# Reshaping an antibody interface with a bacterial cytosolic protein

An aspartate on a short helix sits at the heart of this site on the target, a bacterial cytosolic protein. Both the heavy chain (HC) and light chain (LC) of an antibody Fv reach toward it. All structures and binding effects here are computed, not measured.

Target sequence: MGIFNTLFSGSNEPKKEKNIQWLPLTTKTQLDDIQSKSLTKTQAIFKHSTRCGISRMVLKQFESDFNLNEDQIDLIFLDLLVYRDISNEIAERFQVMHESPQILIIRNGVVVAHSSHGGINDLDINKYI

Starting Fv: VH: QVQLQESGPGLVKPSETLSLTCTVSGFSVSYSSWHWVRQAPGKGLEWLGVIRKSGSTNYNTPFTSRLTISVDTSKNQFSLKLSSVTAADTAVYYCARAVLGYFLHWGQGTLVTVSS VL: EIVLTQSPDFQSVTPKEKVTITCRASQSVSYSLHWYQQKPDQSPKLLIKHASTLQSGIPSRFSGSGSGTDFTLTINSLEAEDAATYYCQQTYSLSRTFGQGTKLEIK

The two are predicted to dock like this:
């Protein structure tokens, strides 16, 4: 019942479903794990403020545009309202000024690209796989 | 090496549909976001809209009822259709590729005149 | 809607002078503000990205500053080839907004 209903619900064109696996970033120790995993798999940290309308709109558009699977990249979500201390650690460790919203692409233990605000939705994330 | 080239009719009659195509070379149209910007004679730059890799679009508010941006991946092109044109739509039309928000790659621009 | 207001609209300038062009946003755009140069019959050319970062290949006499709502483009020692119209652009929101332009003309 489920899959076919989704495929035929109200549209003449098939829609790709976005099954985005967000991994919550809630501890500073996870940053060490992220850097280690980035040696073999691209890591993307998305900083988001749930109280900011621009932040919500940018995130929604990013999710709509996302076309990679979980084997190609890890998507990591940082809630800036709760975990500002982790955002401060990211800025210090990677030497990238804090912004909201912001995405950081990490490979080989370092940030290889970052973008903020509406510019996030122009980032060619496929370039970093 | 990314190059963008606008093409289409230079003259469109009022109330008809303005139709332009941007041909992309040196890069796949499937892997970026693509913008249209226009400039009326003697006036400033006006952003029209964007189409993204997902096929999603955002249009500048005055154009939401008249503007369609689409992609043809087989020809490596993206296109603009602007319906119900008036003399106010006379402009040079540019296609552009955004990089981290800003427009790094621009087409040469094509003048479209709306005249009866 | 974010409105960008440039000042001045027009300025007649002498070579080797310092030129300052301002862009004011109707609400904060943080650092997501960029500057373009457009010469007659040419496409716009990116000069400054993210308020203050000089684009590759642009002469060092161009600089940008500001954040939030108030931004400045500076040409430190004007050259004749700098006669052009200059535009600011915000990318803070999903839509794009340009300033109305500032035309520089050589005396």
């Amino acid at each position: 019942m489920g899959i076919f209903n989704t495929l035929f619900s109200g549209s003449n064109e098939p829609k790709k479903e976005k099954n985005i696996q967000w991994l919550p970033l809630t501890t500073k120790t996870q940053l060490d794990d992220i850097q280690s995993k980035s040696l073999t798999k691209t890591q993307a940290i998305f900083k988001h403020s749930t109280r900011c309308g621009i932040s919500r709109m940018v995130l929604k558009q990013f999710e709509s545009d996302f076309n990679l699977n979980e084997d190609q990249i890890d998507l990591i979500f940082l809630d800036l309202l709760v975990y500002r201390d982790i955002s401060n650690e990211i800025a210090e460790r990677f030497q990238v000024m804090h912004e909201s919203p912001q995405i950081l692409i990490i490979r080989n233990g370092v940030v290889v690209a970052h973008s903020s605000h509406g510019g996030i939705n122009d980032l060619d994330i496929n370039k970093y796989i | 090496q990314v190059q963008l080239q606008e093409s289409g009719p230079g003259l469109v009659k009022p109330s008809e549909t303005l139709s332009l195509t941007c041909t992309v070379s040196g890069f796949s149209v499937s892997y970026s976001s693509w913008h249209w910007v226009r400039q009326a004679p003697g006036k400033g730059l006006e952003w029209l809209g964007v189409i993204r890799k997902s096929g999603s679009t955002n249009y500048n508010t005055p154009f939401t009822s008249r503007l369609t941006i689409s992609v043809d991946t087989s020809k490596n092109q993206f296109s603009l259709k602007l319906s119900s044109v008036t003399a106010a739509d006379t402009a040079v039309y540019y296609c552009a590729r955004a990089v981290l928000g800003y427009f790094l790659h621009w087409g040469q621009g094509t003048l479209v005149t709306v005249s009866s | 809607e974010i409105v960008l207001t440039q000042s001045p609209d027009f300025q007649s300038v002498t070579p080797k002078e310092k030129v300052t062009i301002t862009c004011r946003a109707s609400q904060s755009v943080s650092y997501s503000l960029h500057w373009y140069q457009q010469k007659p019959d040419q496409s716009p050319k990116l000069l400054i990205k993210h308020a203050s970062t000089l684009q590759s290949g642009i002469p060092s006499r161009f600089s940008g500053s500001g954040s939030g709502t108030d931004f400045t483009l500076t040409i430190n020692s004007l050259e004749a080839e700098d006669a052009a119209t200059y535009y600011c652009q915000q990318t803070y929101s999903l839509s794009r907004t340009f300033g109305q332009g500032t035309k520089l003309e050589i005396k």

Numbering is sequential along each chain, and residues without an HC or LC label belong to the target, including that aspartate, Asp122. Each design is compared with the baseline, the best sequence so far.

## 1. HC Lys53 to Glu, HC Ser56 to Arg

With these CDR-H2 substitutions, predicted binding drops sharply. HC Ser56 hydrogen-bonds to Gln61 and Asp65, while HC Lys53 grazes Asp65. The variant has no reliable placement, perhaps because glutamate repels Asp65 or arginine crowds the helix.

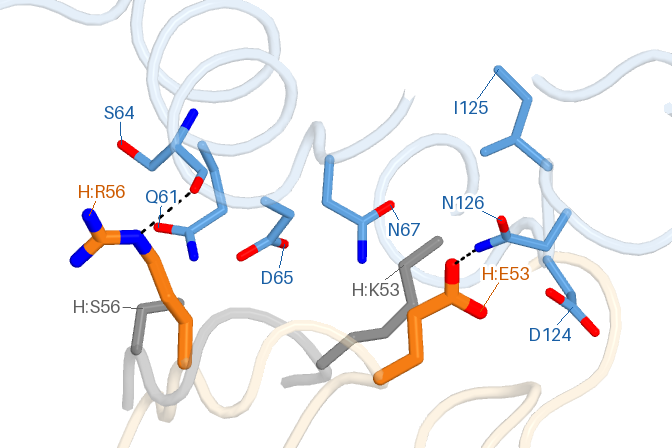
HC Lys53 to Glu and HC Ser56 to Arg near Gln61, Asp65 and Asn126, with old side chains gray, new ones orange and target residues blue. Only one of the repeated predictions is pictured each time, with dashes for its possible hydrogen bonds; the discussion ignores those that don't recur across predictions.

## 2. HC Asn58 to Tyr

If CDR-H2 acquires this tyrosine, the complex is expected to be much less stable. The asparagine only brushes Gln61, and a bulky ring may not fit there, though the variant's pose is too uncertain to tell.

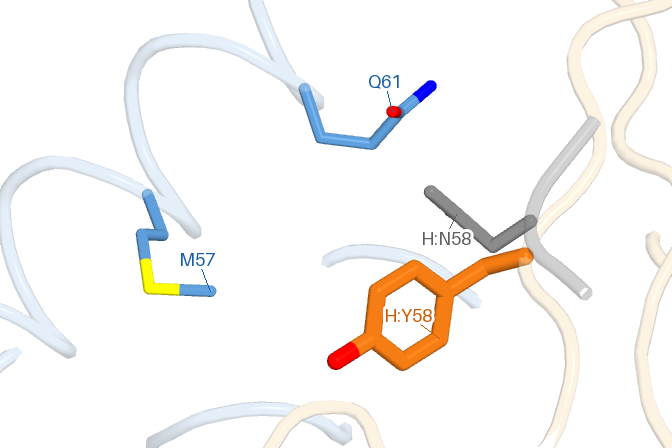
HC Asn58 to Tyr beside Met57 and Gln61.

## 3. HC Arg52 to Gly, HC Gly101 to Val

This pair is strongly unfavorable for modelled binding. HC Arg52 lies against Gln61 and forms a salt bridge with Asp65; the HC Gly101 backbone hydrogen-bonds to Asp122. No dependable pose emerges, and either the missing arginine or valine's bulk could be responsible.

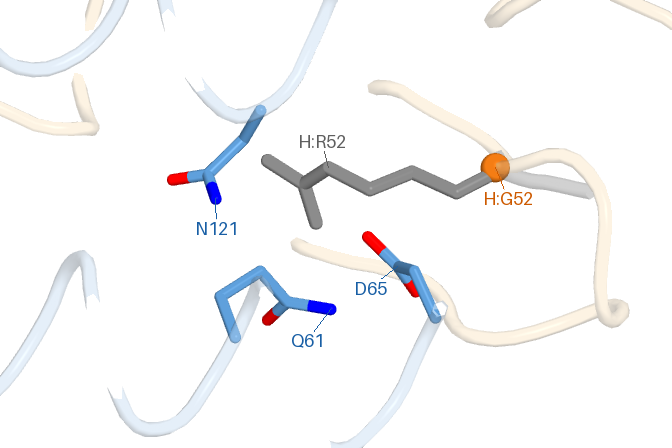
HC Arg52 to Gly, laid onto the earlier pose, with Gln61, Asp65 and Asn121.

## 4. LC Ser30 to Ala

Within CDR-L1, this change decreases predicted affinity. Alanine lacks the hydroxyl that hydrogen-bonds to Glu99, a plausible cause, although the new geometry is unresolved.

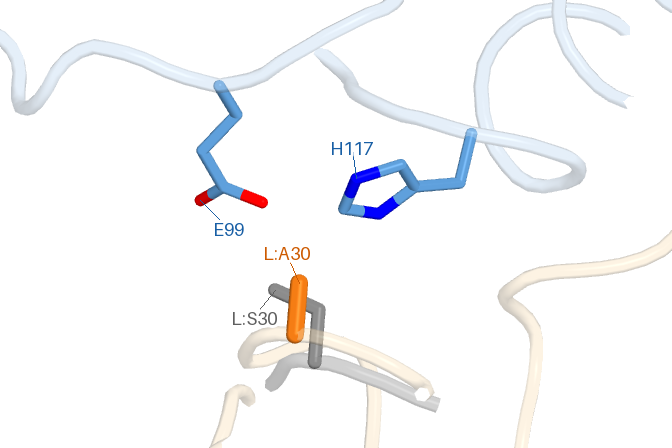
LC Ser30 to Ala near Glu99 and His117.

## 5. LC Leu94 to Phe, LC Arg96 to Tyr

Introduce these CDR-L3 substitutions and computed binding declines steeply. LC Leu94 nestles among Met57, Val58, Gln61 and Asn121, and LC Arg96 pairs with Asp122. Tyrosine cannot replace that charge, and phenylalanine may be too large. No convincing complex forms, and the starting Fv remains the baseline.

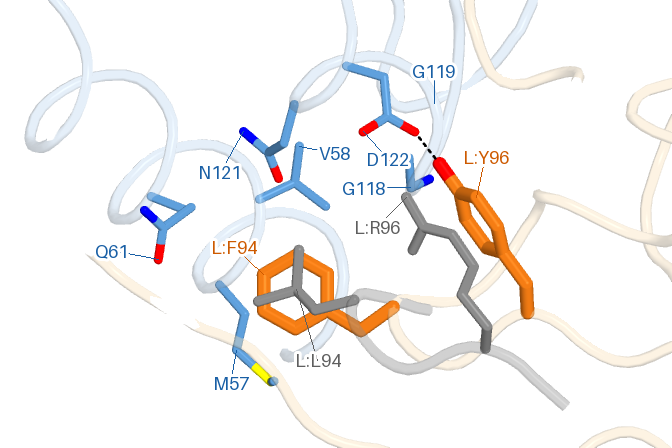
LC Leu94 to Phe and LC Arg96 to Tyr with Met57, Val58, Gln61 and Asp122.

## 6. HC Tyr31 to Arg, LC Ser95 to Thr

Computationally, this design binds better than the baseline. In CDR-H1, tyrosine merely skims Asp124 and Asn126, whereas arginine forms a salt bridge with Asp124. LC position 95 makes no steady contact either way, so the charge pair is the likelier, though unisolated, explanation. Both substitutions carry forward.

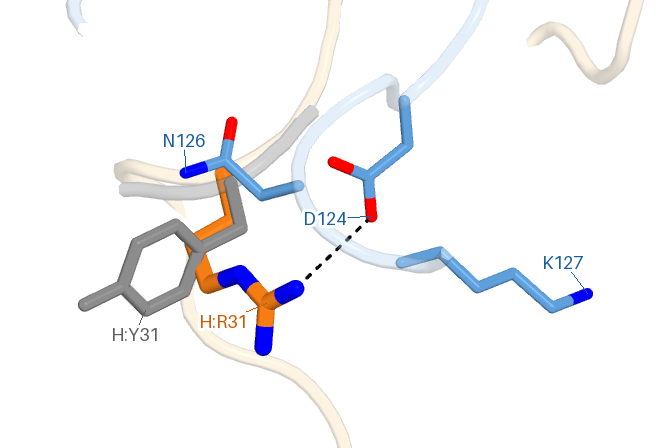
HC Tyr31 to Arg near Asp124, Asn126 and Lys127.

## 7. HC Leu100 to Val, LC Ser30 to His

Given these substitutions, predicted binding stays about level. In CDR-H3, valine keeps leucine's contact with Leu123 and adds Ser115. Histidine trades the Glu99 hydrogen bond for contact with His117, and LC Thr91 loses its backbone bond to Gly119. Gains and losses may cancel; neither substitution is kept.

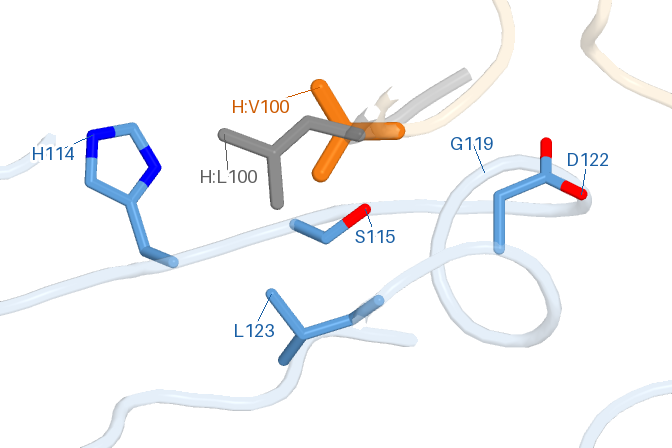
HC Leu100 to Val beside Ser115 and Leu123.

## 8. HC Gly101 to Ala

Assuming CDR-H3 acquires this alanine, the modelled complex is far less stable. In the current baseline, glycine lightly touches Gly119 and Asp122; with alanine, the Fv cannot be placed reliably. There may be no room for a methyl group, or the loop may need glycine's backbone freedom.

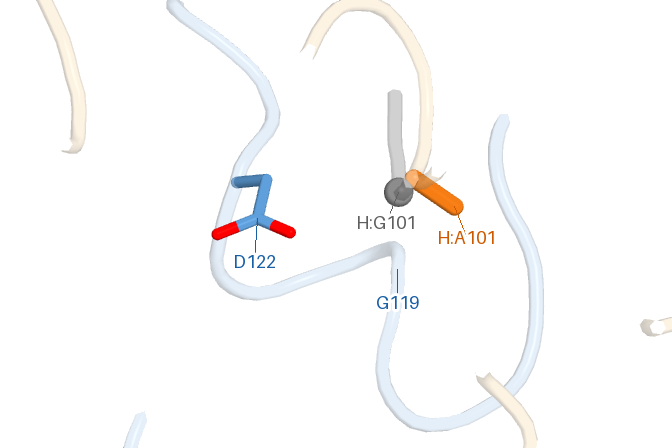
HC Gly101 to Ala beside Gly119 and Asp122.

## 9. LC Thr91 to Ser

This CDR-L3 substitution is highly favorable for predicted binding and joins the baseline. Both residues make backbone hydrogen bonds to Gly118 and Gly119, so local contacts do not explain the gain.

Elsewhere, HC Lys53 settles against Asp65 and HC Ser54 hydrogen-bonds to Ser64, while HC Arg52 loses its packing against Asp65 and LC Leu94 against Gln61. Removing a methyl group may let the Fv seat differently.

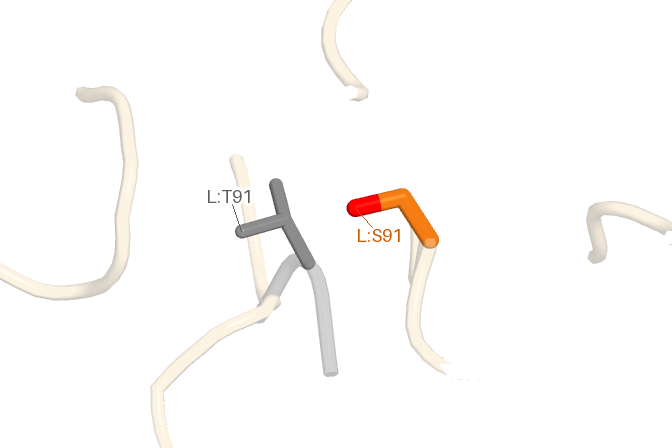
LC Thr91 to Ser, with no target residue close enough to draw.

## 10. HC Arg52 to Trp, HC Ala98 to Asp

These changes greatly decrease expected affinity and leave the pose uncertain. HC Arg52 rests against Gln61, and HC Ala98 against Asp122. An aspartate there would probably repel Asp122, while rigid tryptophan may not fit where flexible arginine does.

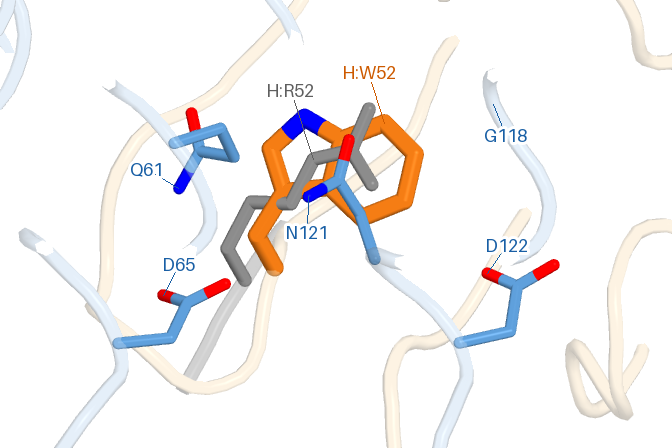
HC Arg52 to Trp, laid onto the earlier pose, with Gln61, Asp65 and Asp122.

## 11. HC Leu100 to Ser, LC Tyr31 to His

Introduce this pair and you get an improvement in predicted binding. Serine exchanges nonpolar contact with Leu123 for a hydrogen bond to Ser115 on a target strand. Histidine keeps a ring against Met97 and adds a hydrogen bond to Glu99. Either new bond could contribute, and both substitutions carry forward.

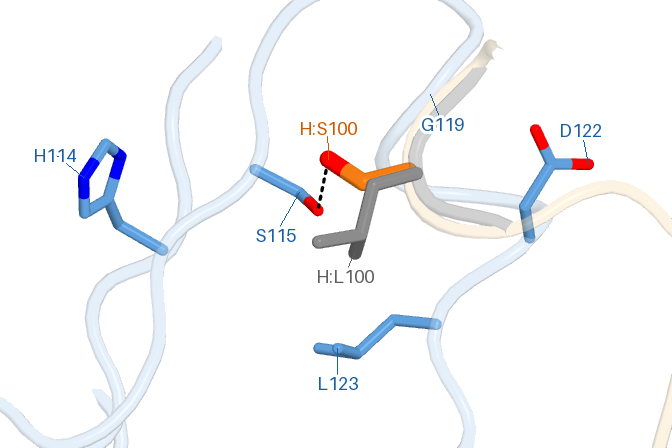
HC Leu100 to Ser near Ser115 and Leu123.

## 12. HC Ser100 to Gln, LC Tyr92 to Lys

Computationally, this design binds far worse than the baseline. The longer glutamine bonds to the His114 backbone instead of Ser115. Lysine retains tyrosine's contacts with Ile54, His117 and Gly118, but may cover that surface less well than a ring. The contacts alone do not explain so large a loss.

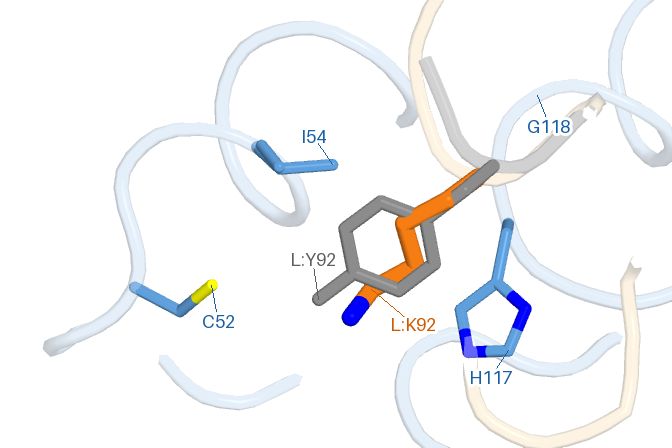
LC Tyr92 to Lys with Ile54, His117 and Gly118.

## 13. HC Arg52 to Ala, LC Tyr92 to Gln

With these substitutions, modelled binding falls steeply. Alanine scarcely reaches Gln61, and glutamine keeps His117 and Gly118 but loses Ile54. Hydrogen bonds from HC Ser33 to Asp122 and LC Arg96 to Gly118 disappear, and LC Leu94 shifts from Val58 to Gln61 and Asn121, suggesting a wider disturbance.

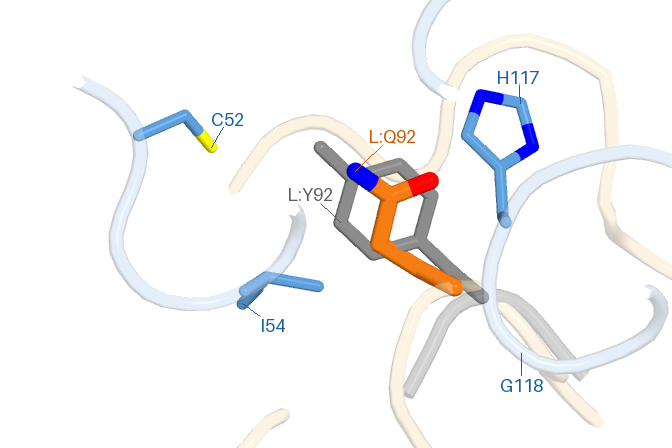
LC Tyr92 to Gln with Ile54, His117 and Gly118.

## 14. LC Ser91 to Asp

If CDR-L3 acquires this aspartate, the complex is predicted to be less stable. It keeps the Gly118 backbone bond and adds a bond to Gly119, but LC Arg96 loses its own to Gly118. A larger, charged side chain may disrupt this close approach.

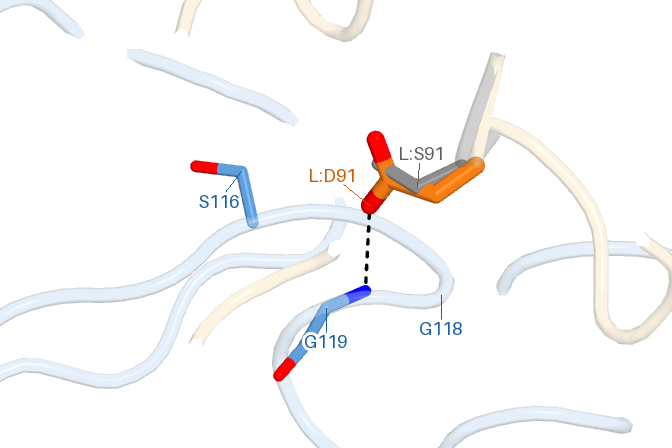
LC Ser91 to Asp near Ser116, Gly118 and Gly119.

## 15. HC Ser33 to His, LC Ser93 to Asn

This pair is very unfavorable for computed binding. Histidine gives up serine's bond to Asp122, instead meeting Asp65 and the Asn121 backbone, while HC Ser54 loses Ser64 and its backbone bond to Asp65. LC position 93 stays peripheral, so crowding by histidine is plausible but unproven.

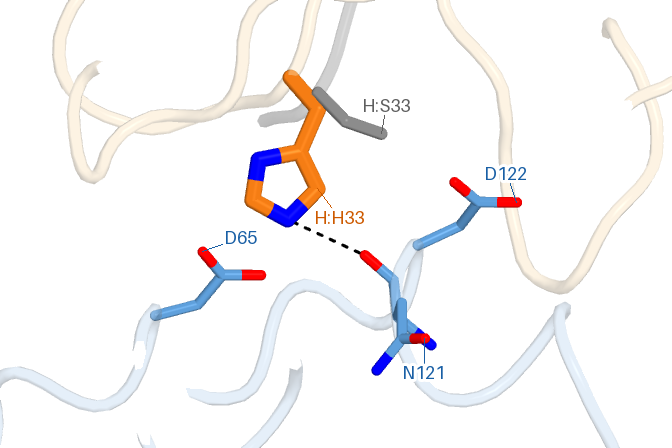
HC Ser33 to His with Asp65, Asn121 and Asp122.

## 16. HC Ser54 to Lys, LC Tyr92 to Lys

Together, these changes decrease predicted affinity. HC Ser54 hydrogen-bonds to Gln61, Ser64 and Asp65; lysine replaces that network with packing against Asp65 and Asn67 and a bond to the Phe66 backbone. HC Arg52 replaces HC Lys53 against Asp65. LC Lys92 again preserves tyrosine's contacts but may share responsibility.

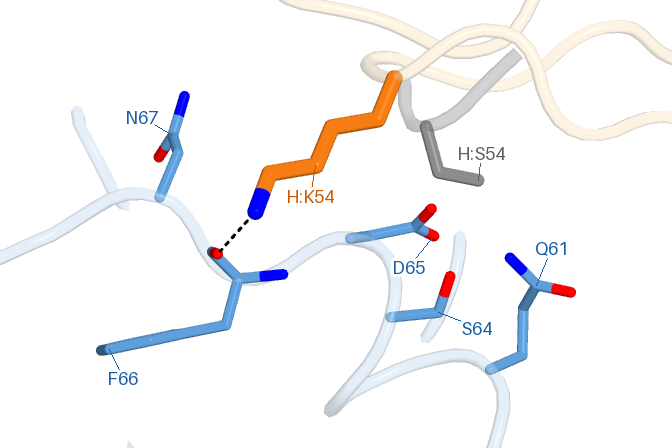
HC Ser54 to Lys near Gln61, Ser64, Asp65, Phe66 and Asn67.

## 17. HC Ser100 to Leu, LC His31 to Ile

Make these substitutions and expected binding declines. Leucine regains Leu123 but cannot hydrogen-bond to Ser115, while isoleucine loses Met97 and the bond to Glu99. LC Arg96 also releases Gly118. The restored nonpolar contact apparently fails to compensate.

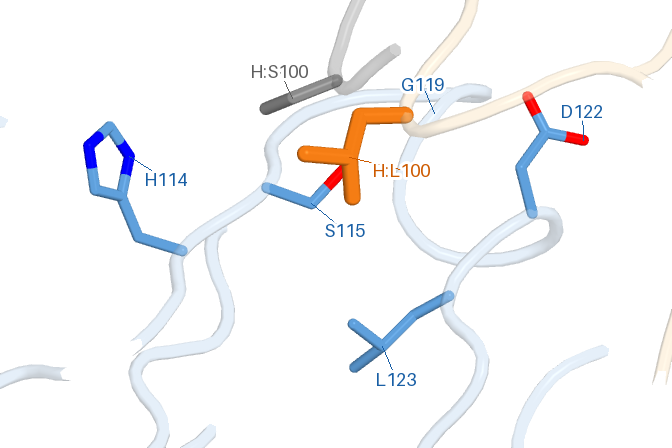
HC Ser100 to Leu beside Ser115 and Leu123.

## What the target asks of a binder

The best sequence is design 11, predicted to bind far better than the start. It carries HC Tyr31 to Arg, HC Leu100 to Ser, LC Tyr31 to His, LC Thr91 to Ser and LC Ser95 to Thr.

Final Fv: VH: QVQLQESGPGLVKPSETLSLTCTVSGFSVSRSSWHWVRQAPGKGLEWLGVIRKSGSTNYNTPFTSRLTISVDTSKNQFSLKLSSVTAADTAVYYCARAVSGYFLHWGQGTLVTVSS VL: EIVLTQSPDFQSVTPKEKVTITCRASQSVSHSLHWYQQKPDQSPKLLIKHASTLQSGIPSRFSGSGSGTDFTLTINSLEAEDAATYYCQQSYSLTRTFGQGTKLEIK

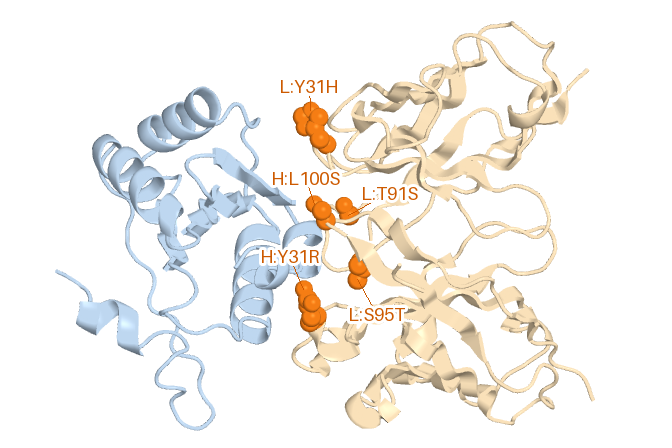
The final complex, with the target pale blue, the Fv pale orange and side chains that differ from the start as orange spheres.

The predictions favor complementary partners for the target's acids. Asp122 is held by the charge of LC Arg96, the hydroxyl of HC Ser33 and the backbone of HC Gly101. HC Arg31 pairs with Asp124, and LC Ser30 and LC His31 bond to Glu99.

They also favor small residues at close approaches, most clearly HC Gly101 and LC Ser91, which are tested alone. Paired substitutions suggest keeping serines at HC 54 and 56 along the Gln61 helix and at HC 100 beside Ser115. They likewise support HC Arg52 against Gln61, aromatic LC Tyr92 over Ile54 and His117, and aliphatic LC Leu94 against Met57 and Val58.

The predictions disfavor acids facing Asp65 or Asp122, extra bulk in CDR-H2, and larger side chains at HC 101 or LC 91.